# Swapping binder side chains against a MarR family regulator

The target is a MarR family transcriptional regulator from Alphaproteobacteria.

Target sequence: MGKTAIIDASKEPIDLGAGPAELNRCTAAAVRRAARRVTQVYDEALKPLGLTLPQYSVLANLLLIDGASVTELAAQLVVDRTTLTRNLGPLSRSGWVRLEPGADGRSRAVRLTDTGRLILASAVPAWQGAEVRIRAMLGETLAGDLRAASDQTVAALDREG

Starting minibinder: QDLFSRENLTRESIKEKVRKYLLNSGNEFVRRAAKRILSDPERFREFARSFKRIFFGIDSDEF

In silico complex, binder last:
């Protein structure tokens, strides 16, 4: 007979039948562990170029929405603005992106520079190799299911708002 | 506007951009990648294909 104990600071010791491992099995923990391991494959492939997957993603997404505001780019990447701003600093200092005043002079637009396009061009083969490797390691069915479940998760959470 | 035109899209013009912008980078990793692109025909082919896709929307190994 399995039990799940809710931790309550006013109560006696938790039911050890659920154990400490059970307290760490939430959906968020599972997603985070999978994301870390998958991302590691891409980070290793990009490491010879001194890039991380988040930095690559910023550069690649700017091909689609060059000149987007920081807010728009953060939405595209599904990250908060603070995280994006932290990633943009090194890219801007390297001359790979440029932050400019927006049309209203208050928002900032993010542009991909020609040097940034060249850096991205040098990184694409490594990124593609990581994609091929991850699909081979997981198999096409699991890789496809993972992408579909992830997309469905984001869509469901955006609807609940 | 456009740093490259299709009229000047040659093996040597792409190598010149690698030398000018990647080989002279202050970033050691970028410089190492540039050296590999310039010295390894397979690495150059991969880079050139990505370069043409990114700058011109062309997905081809041809020059």
């Amino acid at each position: 007979m399995g039990k799940t104990a809710i931790i309550d600071a006013s109560k006696e010791p938790i039911d050890l039948g659920a154990g400490p491992a059970e307290l760490n099995r939430c959906t968020a923990a599972a997603v985070r562990r999978a994301a870390r391991r998958v991302t590691q494959v891409y980070d290793e492939a990009l490491k010879p170029l001194g890039l991380t997957l988040p930095q690559y993603s910023v550069l690649a997404n700017l091909l689609l929405i060059d000149g987007a505001s920081v807010t728009e780019l953060a939405a595209q990447l599904v990250v908060d603005r603070t995280t994006l701003t932290r990633n943009l600093g090194p890219l801007s200092r390297s001359g790979w992106v440029r932050l400019e005043p927006g049309a209203d002079g208050r928002s900032r637009a993010v542009r991909l520079t020609d040097t940034g396009r060249l850096i991205l061009a040098s990184a694409v083969p490594a990124w593609q190799g990581a994609e091929v490797r991850i699909r081979a390691m997981l198999g096409e069915t699991l890789a496809g299911d993972l992408r579909a479940a992830s997309d469905q998760t984001v869509a469901a959470l955006d609807r609940e708002g | 506007q456009d740093l490259f035109s299709r009229e000047n899209l040659t093996r040597e013009s792409i190598k010149e951009k690698v030398r000018k912008y990647l080989l002279n980078s202050g970033n050691e990793f970028v410089r190492r990648a540039a050296k590999r692109i310039l010295s390894d025909p397979e690495r150059f082919r991969e880079f050139a294909r990505s370069f043409k896709r990114i700058f011109f929307g062309i997905d081809s190994d041809e020059f």

Every complex described here is a computer model, and every binding outcome is a prediction rather than a measurement.

## p.Asn27Leu + p.Ser50Val

The binder's loop residue Asn27 grazes target Trp96, while Ser50, in its third helix, rests on target Ala121 and Val124. What happens when both become hydrophobic?

Predicted affinity decreases sharply, and the variant has no reliable docked position. Branched valine may crowd the target helix, though either swap could be responsible.

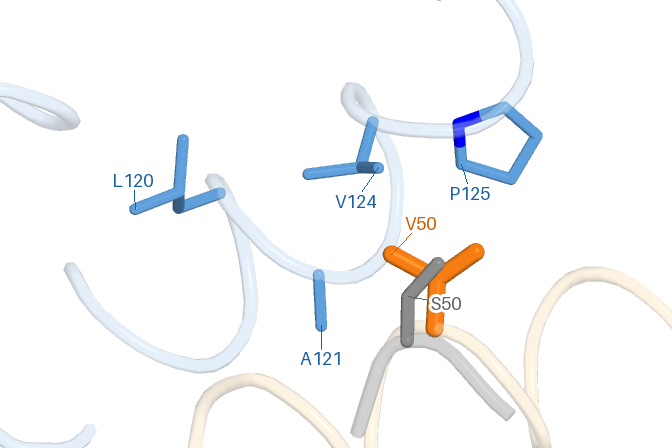
Binder p.Ser50Val, overlaid on the earlier pose near target Ala121 and Val124, with the old side chain gray, the new one orange and target residues blue. Dashes in these pictures mark polar contacts in a single prediction; the text counts only contacts that most of the models share.

## p.Tyr21Ser + p.Phe29His

Tyr21, in the binder's first helix, contacts target Leu118, and Phe29, in its second, covers target Pro48, Leu49 and Gly50. How do smaller, polar replacements fare?

Predicted binding is weaker, with no trustworthy pose. Serine probably leaves Leu118 less well covered, but this pair cannot separate the swaps.

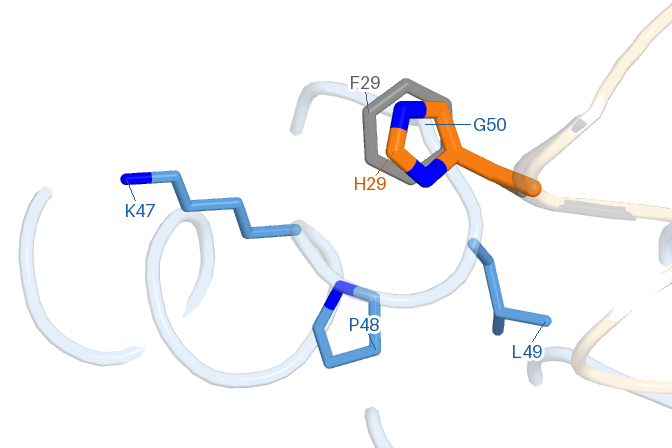
Binder p.Phe29His, overlaid on the earlier pose near target Pro48, Leu49 and Gly50.

## p.Phe29His + p.Glu46Gln

Binder Phe29 lies on target Pro48 through Gly50, and third-helix Glu46 meets target Pro125. What does histidine do when paired with removal of that charge?

Predicted affinity increases, and this variant becomes the template for further swaps. Both residues keep their partners, so the contacts do not explain the gain. Histidine's acceptability here casts suspicion on Ser21 in the previous variant.

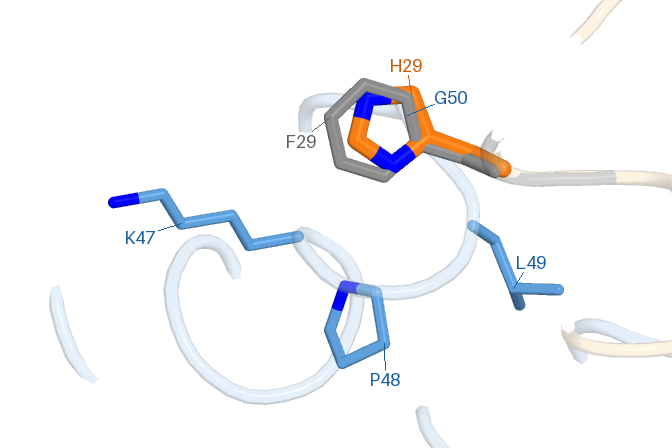
Binder p.Phe29His beside target Pro48, Leu49 and Gly50.

## p.Phe51Trp + p.Ile54Asp

In the binder's third helix, Phe51 touches target Leu118, and Ile54 nestles among target Leu63, Arg117, Leu120 and Ala121. What do a larger ring and an acid bring?

The variant is a much poorer predicted binder and cannot be placed with confidence. Burying aspartate in a largely nonpolar patch is likely costly, and tryptophan may be too large.

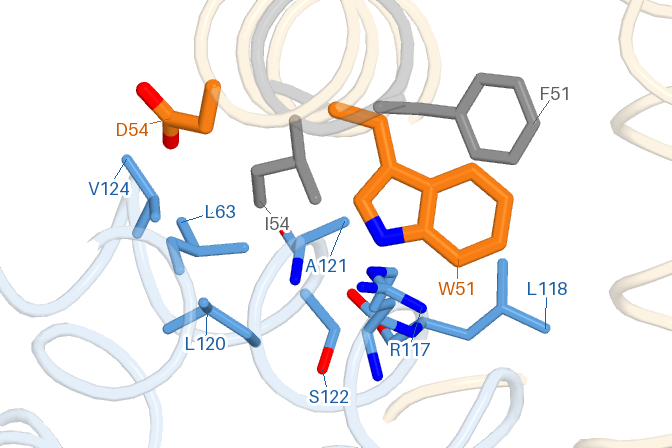
Binder p.Phe51Trp + p.Ile54Asp, overlaid on the earlier pose near target Leu63, Arg117, Leu118 and Leu120.

## p.Ala33Phe + p.Ile54Arg

Ala33, in the binder's second helix, just reaches target Leu49, while Ile54 occupies the patch around target Leu63 and Leu120. Is there room for phenylalanine and arginine?

The pair is predicted to be strongly deleterious, leaving the pose uncertain. Arginine would bring positive charge near target Arg117, and phenylalanine may overfill its space.

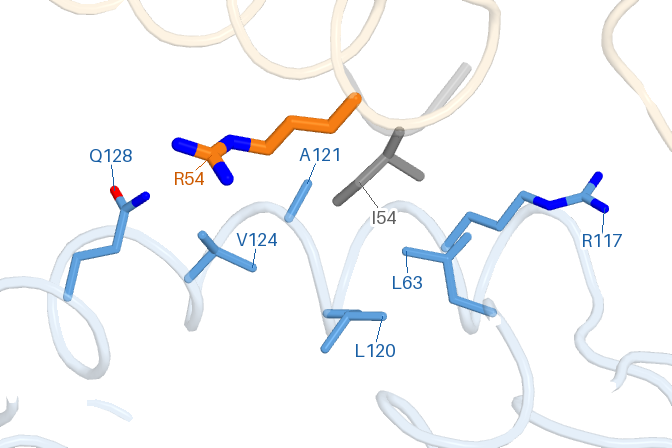
Binder p.Ile54Arg near target Leu63, Arg117 and Leu120.

## p.His29Phe + p.Val30Phe

Binder His29 sits against target Pro48 through Gly50, and neighboring Val30 meets target Trp96 and Ile119. How does the site respond to adjacent phenylalanines?

Predicted binding is far weaker, with no dependable pose. The starting design docks with Phe29, so crowding by Phe30 is the likelier problem.

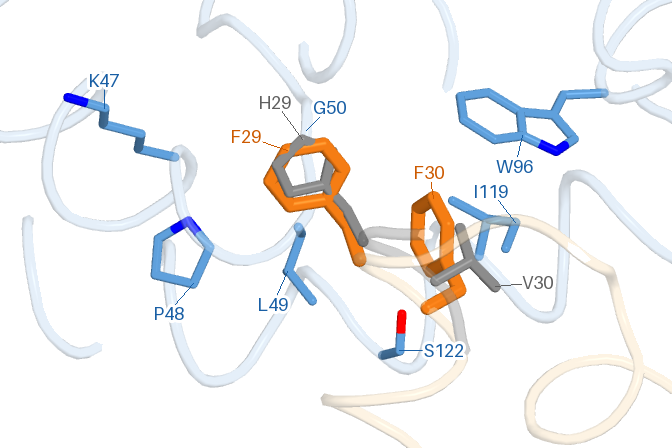
Binder p.His29Phe + p.Val30Phe near target Pro48, Leu49, Trp96 and Ile119.

## p.Tyr21Phe + p.Phe51Tyr

Binder Tyr21 and Phe51 both lean on target Leu118. Does it matter which ring carries the hydroxyl?

This variant is expected to be a stronger binder and becomes the template. Both rings still contact Leu118. The hydroxyl may be better accommodated at position 51, but the contacts offer no explanation.

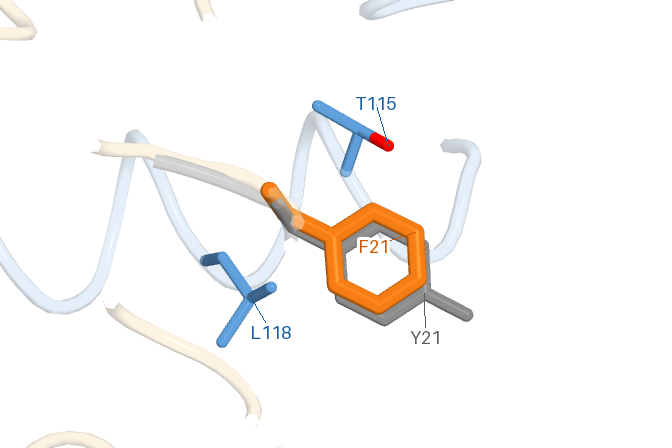
Binder p.Tyr21Phe beside target Thr115 and Leu118.

## p.Lys17Ile + p.Ser50Ala

Lys17, in the binder's first helix, brushes target Leu118, and Ser50 faces target Ala121 and Val124. What follows from making both nonpolar?

Predicted affinity increases, and both swaps join the template. Ile17 now packs against Leu118 and Ala50 keeps serine's partners, although binder Leu22 loosens from target Ile119. Both swaps plausibly suit this hydrophobic surface, and neither can claim the gain alone.

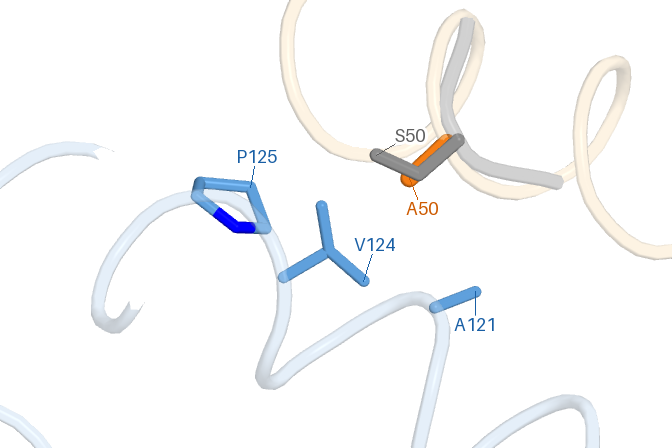
Binder p.Ser50Ala facing target Ala121 and Val124.

## p.Arg53Lys + p.Phe55Ile

On the binder's third helix, Arg53 skims target Gln128, and Phe55 lies against target Arg117 and Leu118. What is the effect of keeping the charge and hydrophobicity but changing the shapes?

Predicted affinity decreases steeply. Lys53 finds no lasting partner, and Ile55 retains Arg117 but loses Leu118. The aromatic ring's longer reach probably matters.

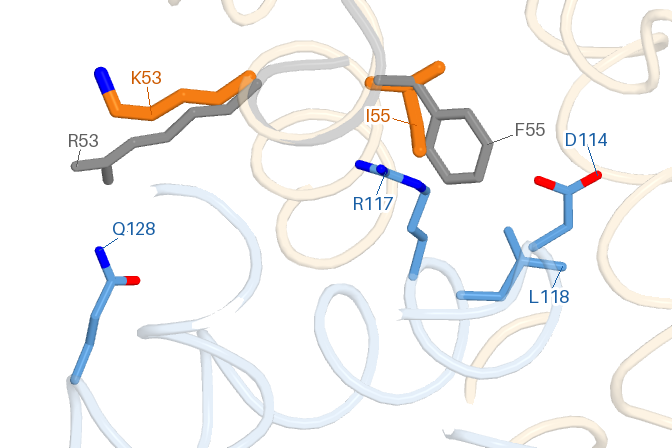
Binder p.Arg53Lys + p.Phe55Ile near target Arg117, Leu118 and Gln128.

## p.Phe4Leu + p.Phe47Ala

The binder's loop residue Phe4 contacts target Asp114 and Leu118, while third-helix Phe47 covers target Ala121 and Ser122. How do smaller nonpolar side chains compare?

The variant is expected to be a much weaker binder, and its placement is unreliable. Removing both rings likely sacrifices buried surface, especially with alanine.

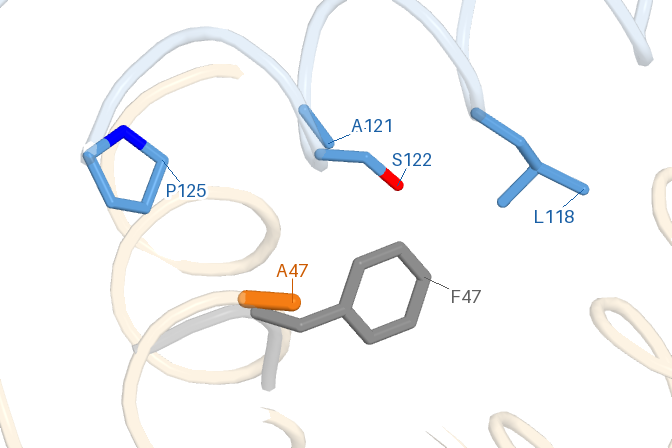
Binder p.Phe47Ala near target Ala121 and Ser122.

## p.Leu22Phe + p.His29Gly

Leu22, in the binder's first helix, lightly touches target Leu118 and Ile119. In this template, binder His29 hydrogen-bonds to the backbone of target Pro48 and rests on Leu49 and Gly50. What if one grows and the other loses its side chain?

Predicted binding is much weaker. Phe22 engages target Leu118, Ile119 and Ser122, but Gly29 loses the hydrogen bond and most of its packing, and binder Val30 leaves target Trp96. The second helix seems to lose its seating, perhaps also because glycine destabilizes helices.

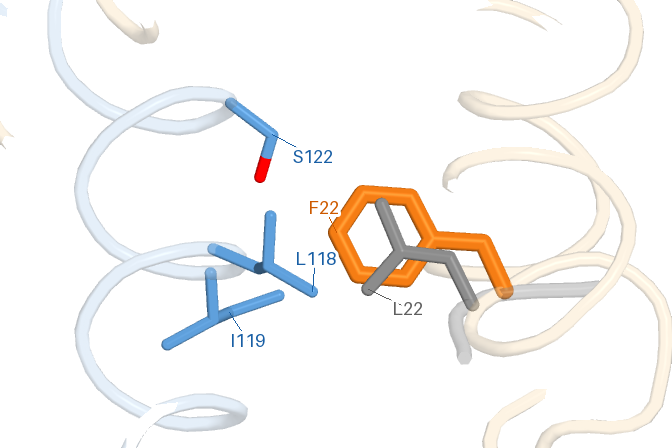
Binder p.Leu22Phe beside target Leu118, Ile119 and Ser122.

## p.Gln46Leu + p.Ile54Trp

Binder Gln46 meets target Pro125, and Ile54 fits among target Leu63, Arg117, Leu120 and Ala121. What comes of adding hydrophobic surface?

The result is a far poorer predicted binder. Leu46 adds target Gln128, and Trp54 trades Arg117 for Val124. Binder Ile37, Arg43 and Phe55 newly reach target Ser122, Pro125 and Asp114, respectively. Tryptophan may shift the binder into a less favorable fit despite these added contacts.

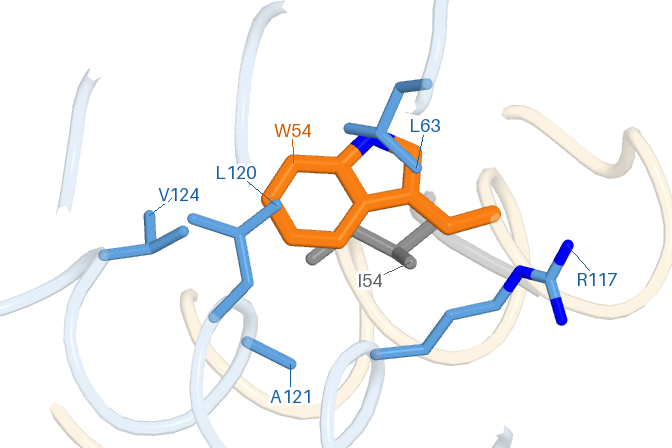
Binder p.Ile54Trp among target Leu63, Leu120, Ala121 and Val124.

## p.Phe21Trp + p.Ala50Glu

Binder Phe21 contacts target Leu118, and Ala50 faces target Ala121 and Val124. How are a bigger ring and a long acidic side chain received?

These swaps are predicted to be highly deleterious. Trp21 keeps Leu118, while Glu50 extends to target Pro125 as well. A carboxylate pressed against nonpolar residues is a plausible cause, though tryptophan's bulk may contribute.

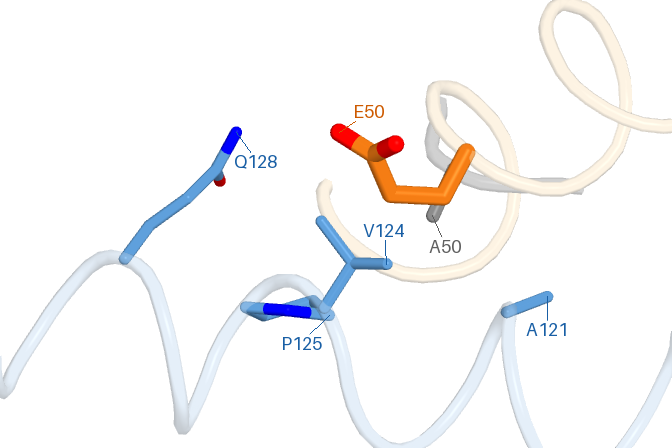
Binder p.Ala50Glu near target Ala121, Val124 and Pro125.

## p.Ala33Ile + p.Arg43Val

Binder Ala33 makes only glancing contact with target Leu49, and third-helix Arg43 has no consistent target partner. What do branched hydrophobic residues do here?

The pair is predicted to be beneficial and enters the template. Ile33 packs against target Leu49 and Ser122, apparently filling a gap. Val43 stays clear of the target, although it could help indirectly.

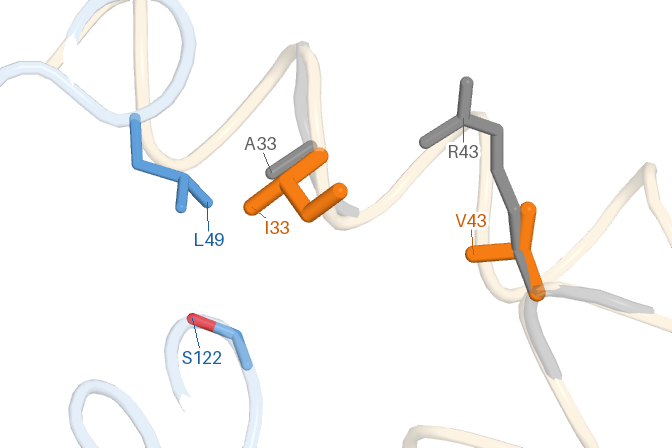
Binder p.Ala33Ile + p.Arg43Val, with target Leu49 and Ser122.

## p.Leu22Phe + p.Val30Asp

Binder Leu22 grazes target Leu118 and Ile119, while Val30 rests on target Trp96 and Ile119. What does phenylalanine do alongside aspartate?

Predicted affinity decreases greatly. Phe22 packs against target Thr115, Leu118 and Ile119, and Asp30 hydrogen-bonds to Trp96 but gives up valine's packing. Binder His29 moves its backbone hydrogen bond from target Pro48 to Leu49, while binder Ile33 and Ile54 lose target Ser122 and Arg117, respectively. The new contacts apparently cannot repay this rearrangement.

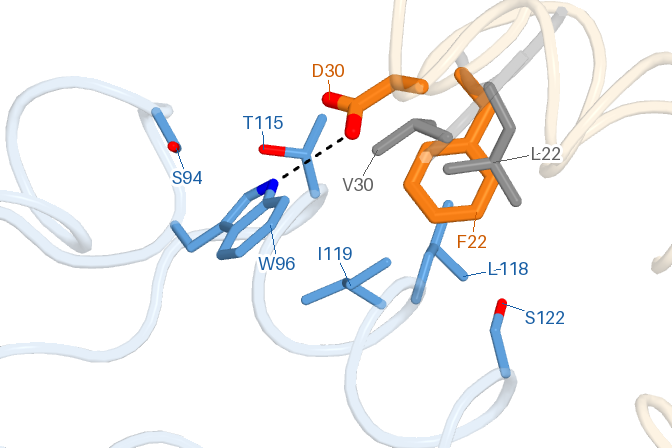
Binder p.Leu22Phe + p.Val30Asp near target Trp96, Thr115, Leu118 and Ile119.

## p.Phe47Trp + p.Ala50Val

Binder Phe47 covers target Ala121 and Ser122, and Ala50 sits against target Ala121 and Val124. What happens when both are enlarged?

The variant is expected to be a far weaker binder. Trp47 gains target Leu118 and a hydrogen bond to Ser122, and Val50 adds Pro125. The contacts alone do not explain the decline, but extra bulk may hold the helices apart.

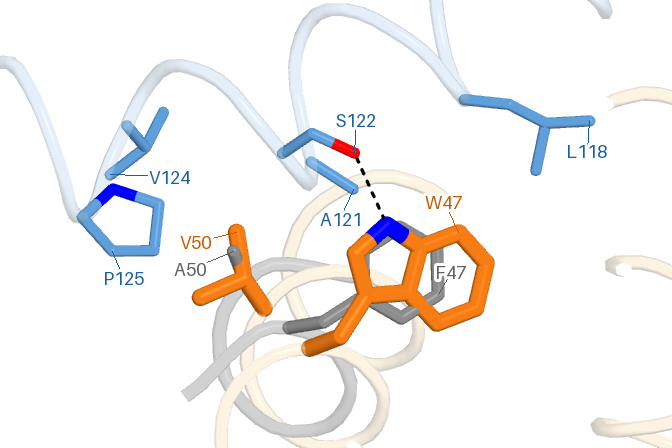
Binder p.Phe47Trp + p.Ala50Val against target Leu118, Ala121, Ser122 and Pro125.

## The resulting design

The best design carries p.Lys17Ile + p.Tyr21Phe + p.Phe29His + p.Ala33Ile + p.Arg43Val + p.Glu46Gln + p.Ser50Ala + p.Phe51Tyr. Its predicted binding is far stronger than the starting design's, and its interface is modeled with confidence.

Its sequence: QDLFSRENLTRESIKEIVRKFLLNSGNEHVRRIAKRILSDPEVFRQFARAYKRIFFGIDSDEF

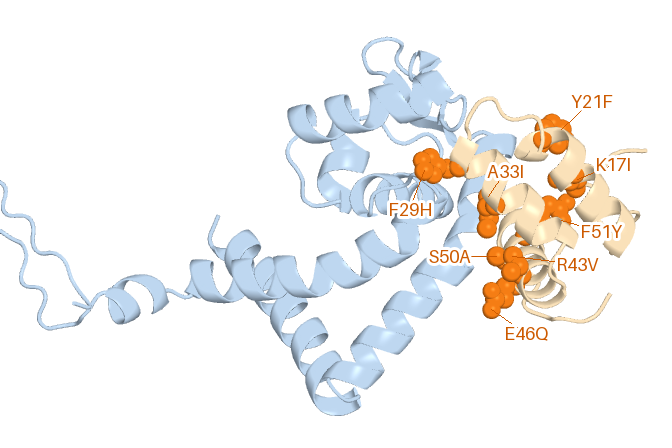
The whole final complex, with the target pale blue, the binder pale orange and side chains that differ from the start as orange spheres.

## What this target wants from a binder

Because the swaps come in pairs, preferences at single positions are inferences.

The predictions favor a hydrophobic cluster around target Leu118, supplied by binder Phe4, Ile17, Phe21, Tyr51 and Phe55. Farther along that target helix, they favor phenylalanine at binder position 47 over Ala121 and Ser122, tiny alanine at 50, and neutral glutamine at 46 beside Pro125. Position 54 suits isoleucine, which fits among target Leu63, Arg117, Leu120 and Ala121.

On the binder's second helix, the predictions favor histidine at 29, able to hydrogen-bond to the backbone of target Pro48. They also favor moderately sized aliphatic residues: valine at 30 against target Trp96 and Ile119, and isoleucine at 33 between target Leu49 and Ser122.

The models argue against charges at binder positions 30, 50 and 54, and against removing the rings at 4, 21, 29, 47 and 55. They also disfavor excess bulk, including tryptophan at 21, 47, 51 or 54, phenylalanine at 22, 30 or 33, and even valine at 50. Several variants gain contacts yet lose predicted affinity, so a close fit appears to matter more than added contact.